A minibinder against a Bacillota HD domain-containing protein

The binder covers a mostly helical surface on an HD domain-containing protein from Bacillota, where nonpolar side chains lie among acidic and basic ones. Structures and binding outcomes here are all computed by prediction, and none is measured by experiment.

Target sequence: MEQKMEQENLQGKERRRNVLQEIWEHPLYAEAYRQLQEAEQGRKFCCHSAEHFLDVARIAYIQNLEERLGIRREVLYTAALLHDIGKALQYKERIPHEIASAEIAGTILNDLGDEFSKEEKAAILQAIRGHRSSRNGQTDLERLLYESDKKSRLCFICPAEAECNWEQAKKNMEVDR

Starting binder, 63 residues: SSIDLMARIARSIYRGAMRAYGAKGDTRRMRRVRRRFLRAMEREGREHPSELLQEFIAEIRSQ

Backbone model:
């Protein structure tokens, strides 16, 4: 009895809700992502794929652990997955991508039910809206998202580096994490 | 309002998807997109009154 209950508890724990997969499959996310890939087809500069989003998440989570900030993994990964999802709207509709991304994210977060607290949802949306710039009064999540987005660019192997207009002092020209 | 901006964004995404799948004749994907967007927008509309959102819901239902 106790061993079966322990095995079932461990299996339930291991098969817990995969909120990242639910976000990935959400209709707003899926179609916004598809249109983003279409809009960036053939682009020679930094693109915004799931690989980029997950790199940002991993870099942010590493820094969260090193600084002992205590931000939950699902919060950081969700913020990273959502932070640029609205960028196709910037290309097509001239809506700033952080605004479009925050609106898409808000709808998705509400559809996830109670996975995130009200405070966590607000923090995620604030970080998405503020991820374009460093500023006074940033939350830790907001700062990590901004910094990790910048660190995710592999300028030292980018074939378009010489043509890239990103400020030279900001380019990641050395291997670092 | 925030709900109106969300509705405009969701409508843009929806119409883009329908245009792309329609151009390919992919009626299966069009029906799936329509059904899933309708459910999501109806959920948002229960929590927030918005004439724009209700207009979008009516657009989806008419197709």
């Amino acid at each position: 009895m106790e061993q079966k209950m322990e095995q079932e508890n461990l299996q339930g724990k291991e098969r817990r809700r995969n909120v990242l997969q639910e976000i990935w499959e959400h209709p707003l996310y899926a179609e916004a992502y598809r249109q983003l890939q279409e809009a960036e087809q053939g682009r020679k500069f930094c693109c915004h794929s799931a690989e980029h989003f997950l790199d940002v998440a991993r870099i942010a989570y590493i820094q969260n652990l090193e600084e002992r900030l205590g931000i939950r993994r699902e919060v950081l990964y969700t913020a990273a997955l959502l932070h640029d999802i609205g960028k196709a709207l910037q290309y097509k509709e001239r809506i700033p991508h952080e605004i479009a991304s925050a609106e898409i994210a808000g709808t998705i977060l509400n559809d996830l039910g109670d996975e995130f607290s009200k405070e966590e949802k607000a923090a995620i949306l604030q970080a998405i809206r503020g991820h374009r710039s460093s500023r006074n009064g940033q939350t830790d999540l907001e700062r990590l998202l901004y910094e990790s987005d910048k660190k995710s660019r592999l300028c030292f192997i980018c074939p378009a580096e010489a043509e890239c207009n990103w400020e030279q002092a900001k380019k990641n020209m050395e291997v670092d994490r | 309002s925030s709900i109106d901006l969300m509705a405009r964004i969701a409508r843009s995404i929806y119409r883009g998807a329908m245009r792309a799948y329609g151009a390919k004749g992919d009626t299966r994907r069009m029906r799936r997109v329509r059904r899933r967007f309708l459910r999501a927008m109806e959920r948002e509309g229960r929590e927030h009154p918005s004439e724009l959102l209700q207009e979008f819901i009516a657009e989806i239902r008419s197709q």

The binder's first helix rests I9 and I13 against a patch that includes target A32, L89, A100 and I104. Its second helix places F37 on target P27 and L28 and extends toward target T107 and D111. Every swap is in the binder, and each candidate is built from and compared with the template, the best design so far.

1. S2->G + I13->K is expected to weaken binding greatly, and no reliable pose emerges. In the template's first helix, S2 hydrogen-bonds to target E103, while I13 packs against target E31, A32, L89 and I104. Glycine removes a hydroxyl and lysine brings charge to a largely nonpolar patch, so either could be responsible.

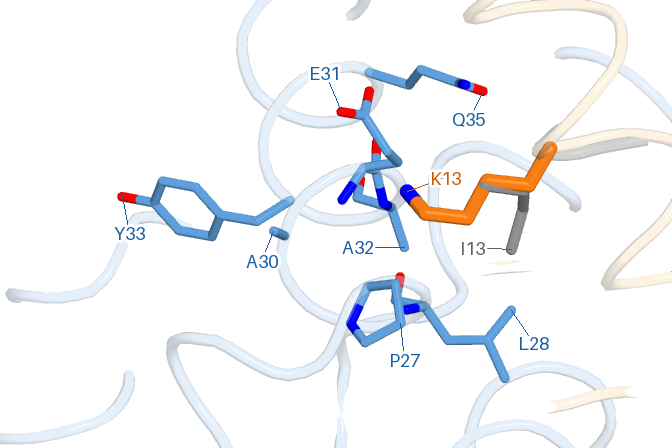
I13->K overlaid on the template's pose near target L28, E31, A32 and Q35, with the old side chain gray, the new one orange and target residues blue. Dashes in these pictures mark polar contacts in a single prediction; only those that persist from model to model count as bonds in the text.

2. The binder bearing I9->Y + I13->S is predicted to fall far below the template, with no dependable pose. I9 normally sits against target L89, A100, E103 and I104. Tyrosine may crowd that space, while serine offers little of I13's nonpolar surface.

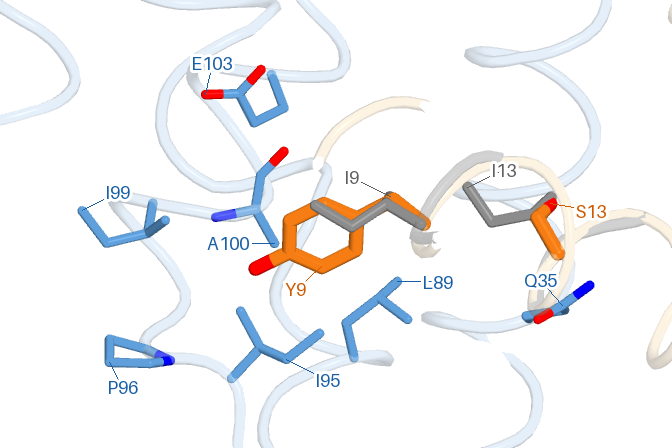
I9->Y + I13->S overlaid on the template's pose near target Q35, L89, A100 and E103.

3. I13->P + E44->W leaves a much weaker predicted binder, whose placement is uncertain. Proline probably distorts the helix where the backbone of I13 hydrogen-bonds to target Q35. Tryptophan also adds bulk to the second helix, where E44 rests on target T107.

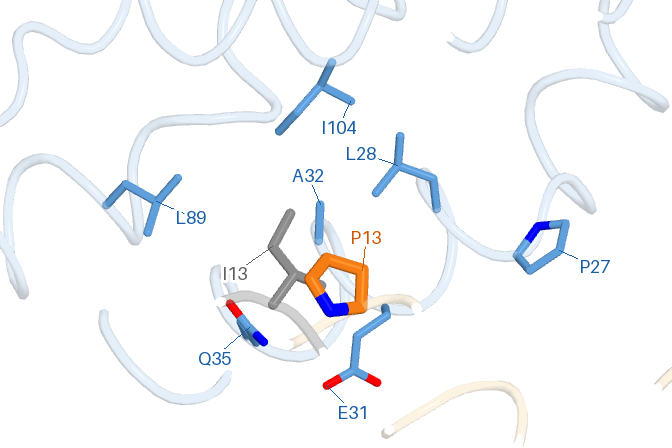
I13->P beside target A32, Q35, L89 and I104.

4. S2->E + I9->V is expected to weaken binding sharply, again without a trustworthy pose. Glutamate could repel target E103, the hydrogen-bond partner of S2, and valine may underfill the space that I9 occupies.

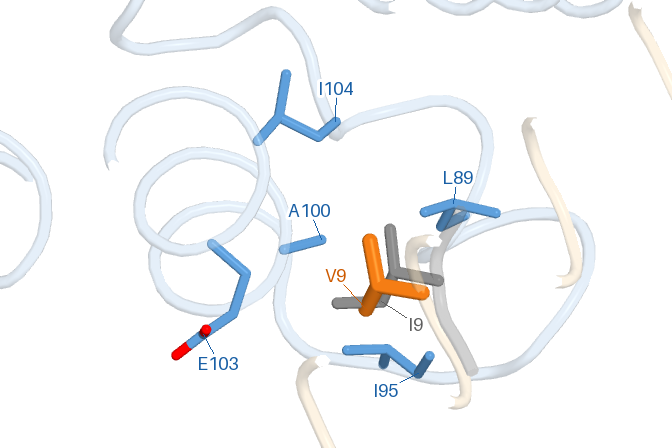
I9->V beside target L89, A100, E103 and I104.

5. The binder bearing I13->M + F37->Y is predicted to do far worse than the template and finds no convincing pose. Methionine is nonpolar but more flexible than isoleucine, and tyrosine adds a hydroxyl to the ring lying on target P27, L28 and E31. Either might spoil a close fit.

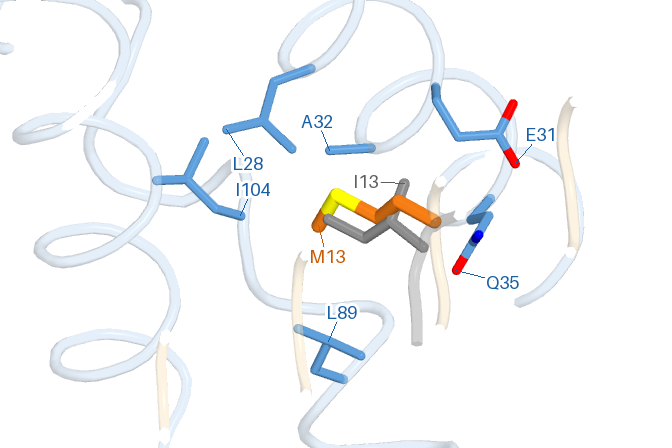
I13->M beside target L28, A32, L89 and I104.

6. S12->H leaves the binder far weaker in prediction, with no reliable pose. S12, in the first helix, hydrogen-bonds to target E93. Because this swap comes alone, it suggests that a bulky ring cannot stand in for the small hydroxyl.

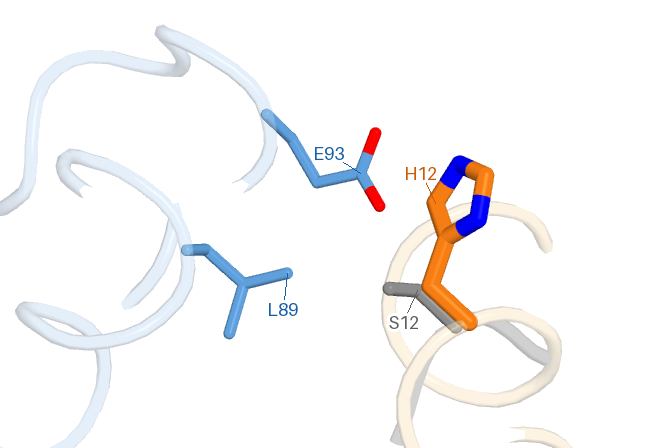
S12->H overlaid on the template's pose near target L89 and E93.

7. L5->K + I13->W is expected to weaken binding greatly, and the pose is unresolved. Lysine might pair with target E103, on which L5 packs, but any such benefit is not enough. Tryptophan may be too large for the I13 site, though the swaps cannot be separated.

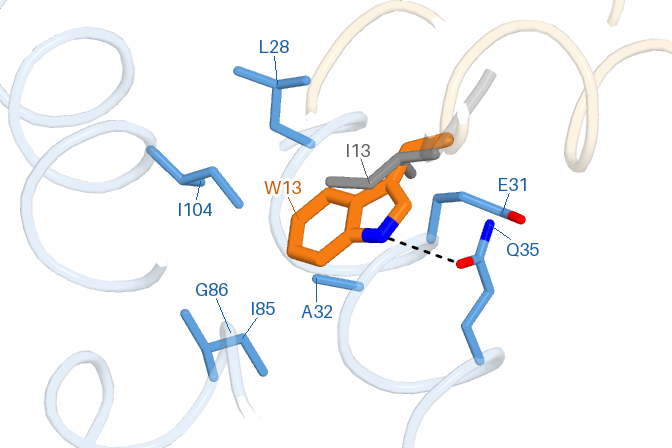
I13->W among target L28, A32, I85 and I104.

8. The binder bearing M6->L + S12->G is predicted to trail the template badly, without a credible pose. M6 only grazes target E103 and T107. Glycine removes the hydroxyl that bonds to target E93 and may loosen the helix, making it the likelier, though unproven, cause.

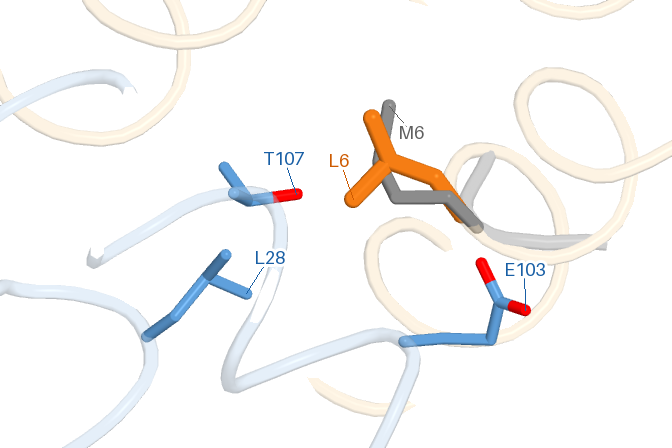
M6->L overlaid on the template's pose near target L28, E103 and T107.

9. A20->Y + E44->H leaves a far weaker predicted binder that cannot be placed reliably. A20, in the first helix, just brushes target R34, and E44 packs on target T107, close to the like charge of D111. Both new rings add bulk, but the old contacts do not explain so large a loss.

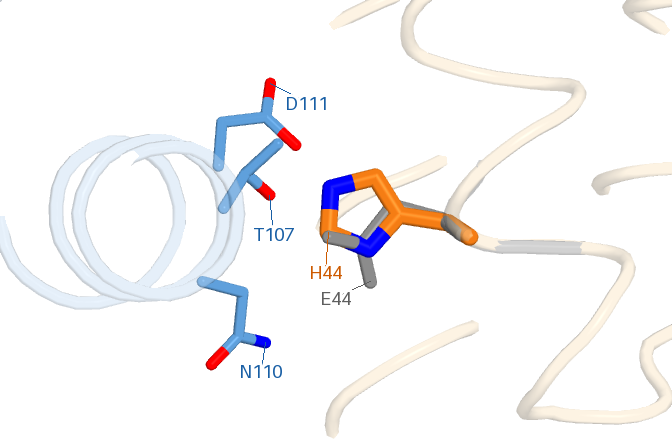
E44->H overlaid on the template's pose near target T107, N110 and D111.

10. S2->H + A17->G is expected to improve binding greatly, and this candidate becomes the template. Histidine keeps the hydrogen bond to target E103. Where A17 packed on target E31, glycine only skims E31, R34 and Q35, while binder S12 gains packing against target E93. The first helix may settle differently, although these small changes hardly explain the size of the gain.

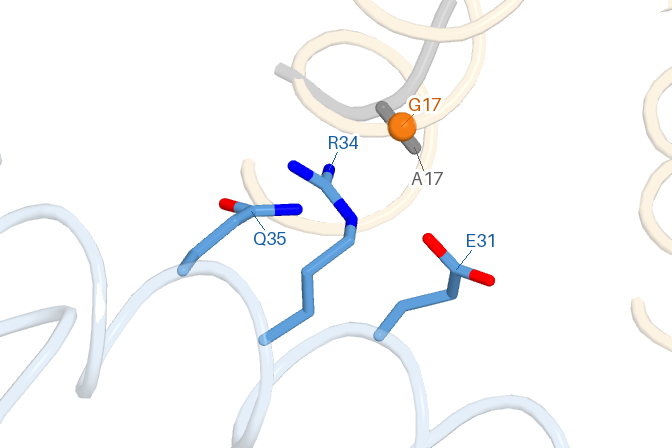
A17->G beside target E31, R34 and Q35.

11. The binder bearing H2->S is predicted to match the template, which keeps H2. Serine now makes only glancing contact with target E103, so that hydrogen bond seems dispensable here. Since this candidate differs from the start only by G17, the previous gain appears to come mainly from A17->G.

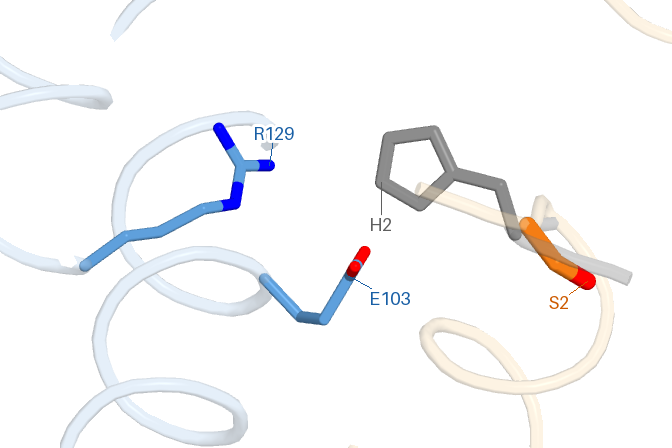
H2->S beside target E103 and R129.

12. A20->D leaves a stronger predicted binder and is carried forward. Alanine scarcely reached target R34, whereas aspartate packs against it and forms a salt bridge. That attraction apparently outweighs the nearby negative charge of target E38.

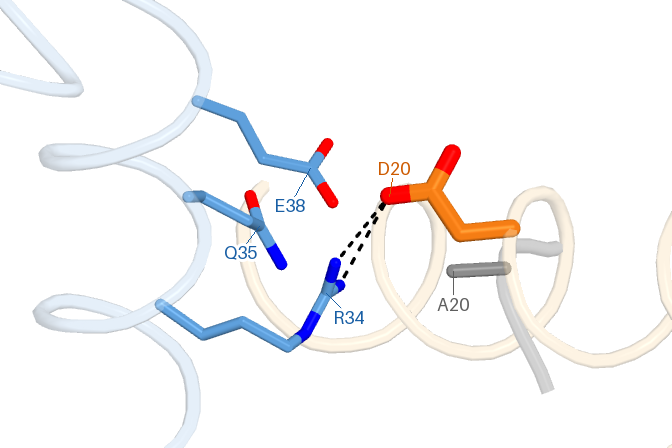
A20->D beside target R34, Q35 and E38.

13. G17->A + A40->V is expected to improve binding, and both swaps enter the template. Alanine restores packing on target E31. In the second helix, valine packs against target H26, which A40 only grazed, and binder E44 is no longer close to target D111. Neither swap can claim the gain alone, but glycine is evidently not required at 17 in this setting.

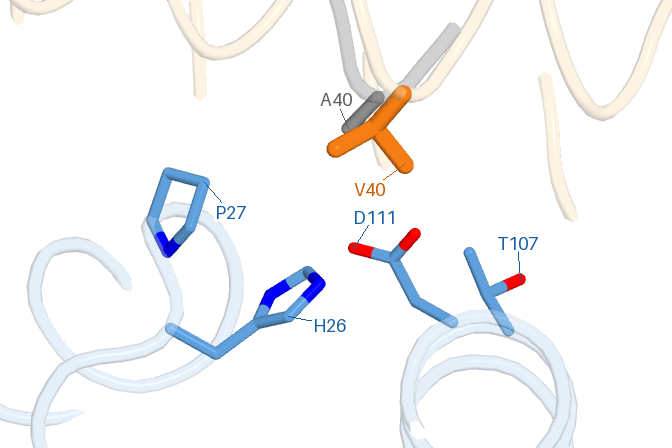
A40->V beside target H26, P27, T107 and D111.

14. The binder bearing A17->I + Y21->N is predicted to perform far below the template. Isoleucine still packs on target E31, but asparagine loses the packing and hydrogen bonds that Y21 makes with target E31 and R34. Binder S12 also loses its hydrogen bonds to target K92 and its packing on E93, and binder D20 nears the like charge of target E31. New packing on target L28 and H26 does not appear to compensate.

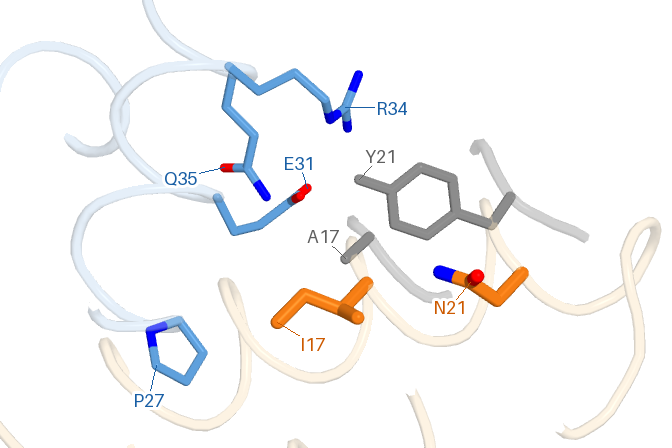
A17->I + Y21->N beside target P27, E31, R34 and Q35.

15. R8->N + A17->L leaves the binder much weaker in prediction, with no dependable pose. R8, in the first helix, makes only marginal contact with target I95, whereas A17 lies directly on target E31. Together with the previous candidate, this suggests limited room at 17, though neither tests it alone.

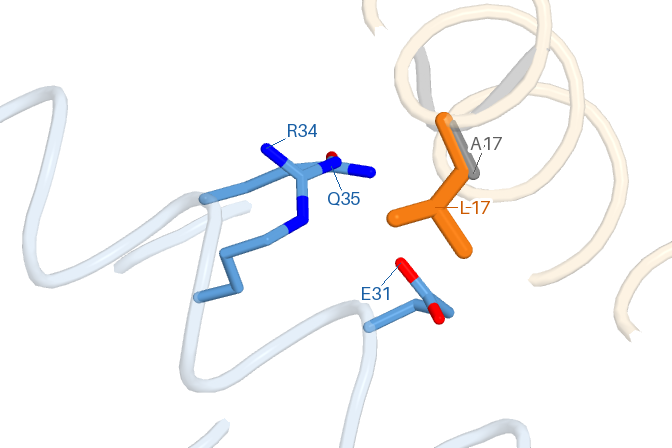
A17->L overlaid on the template's pose near target E31, R34 and Q35.

16. R39->E + E44->Q is expected to leave binding about as it is, so the template stays. Glutamate gives up the salt bridge from R39 to target D111, while glutamine keeps the packing on target T107. Either that bridge matters little or removing the charge at 44 offsets its loss.

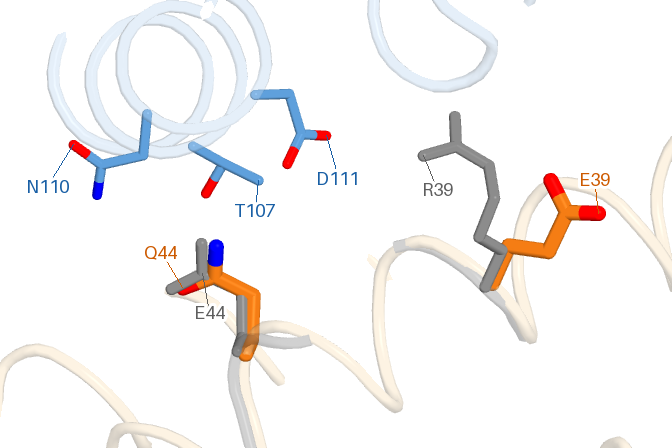
R39->E + E44->Q beside target T107, N110 and D111.

17. The binder bearing F37->L is predicted to perform like the template and is not retained. Leucine still packs on target L28 but loses P27 and E31. Nonpolar contact with L28 seems sufficient without an aromatic ring.

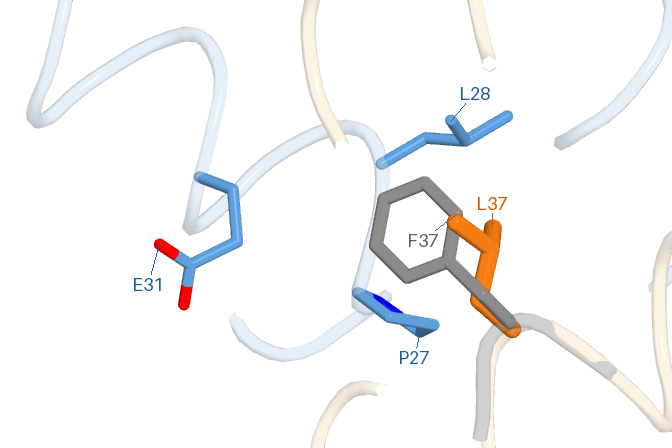
F37->L beside target P27, L28 and E31.

18. I13->V + Y21->F leaves an about equally good predicted binder, and the template is unchanged. Valine keeps target E31, A32 and the backbone bond to Q35, trading L89 and I104 for L28. Phenylalanine packs on target E31 and R34 without tyrosine's hydrogen bonds, and binder E44 gains a hydrogen bond to target N110. The ring at 21 probably matters more than its hydroxyl.

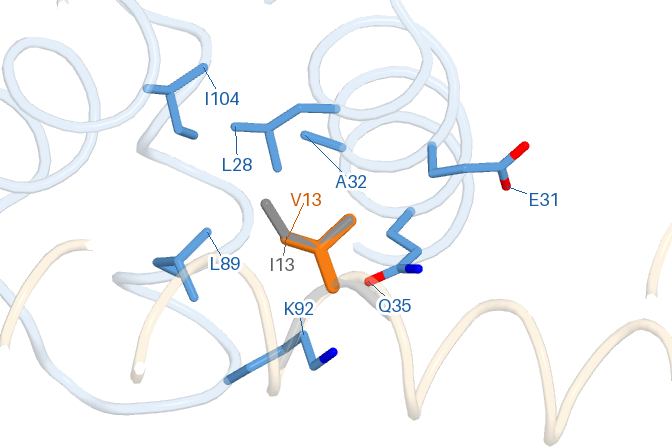
I13->V beside target L28, A32, L89 and I104.

19. P49->T is expected to weaken binding greatly, and the binder adopts a different pose. Neither residue makes lasting contact with the target from this loop position, so contacts do not explain the loss. Proline's rigidity may help hold the binder's shape.

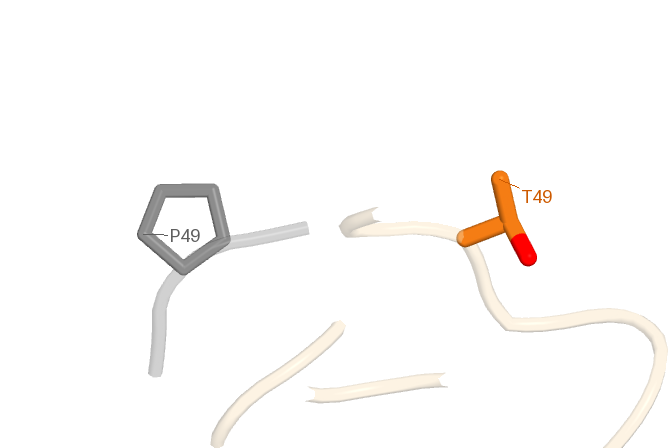
P49->T with the template overlaid on the new pose, and no target residue near enough to draw.

The best design is candidate 13, which differs from the start by S2->H + A20->D + A40->V. It is predicted to bind far better than the starting binder, with a confidently modelled interface.

Final binder: SHIDLMARIARSIYRGAMRDYGAKGDTRRMRRVRRRFLRVMEREGREHPSELLQEFIAEIRSQ

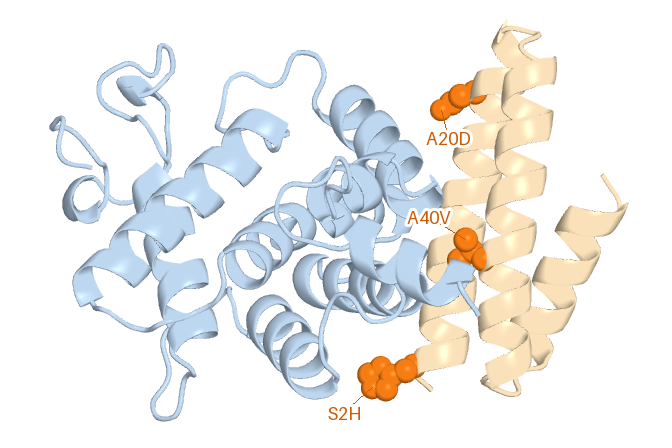
The final complex, with the target pale blue, the binder pale orange and the side chains that differ from the start as orange spheres.

Against this target, the predictions favor a center of branched nonpolar side chains: binder I9 on target L89, A100 and I104, and isoleucine or valine at 13 on target A32. Around it they favor a small serine at 12 for target K92 and E93, alanine or glycine at 17 over target E31, and an aromatic ring at 21 across target E31 and R34. Binder D20 supplies a useful negative charge for target R34. On the second helix, phenylalanine or leucine at 37 covers target L28, and V40 packs on target H26, although its benefit is not isolated. The hydrogen bond from binder position 2 and the salt bridge from 39 look less important.

The clearest swaps to avoid are histidine at 12 and threonine in place of the loop's P49. On the evidence of paired swaps only, the predictions also disfavor resizing I9, putting polar, long, bulky or helix-breaking residues at 13, enlarging 17 beyond alanine, and removing the ring at 21.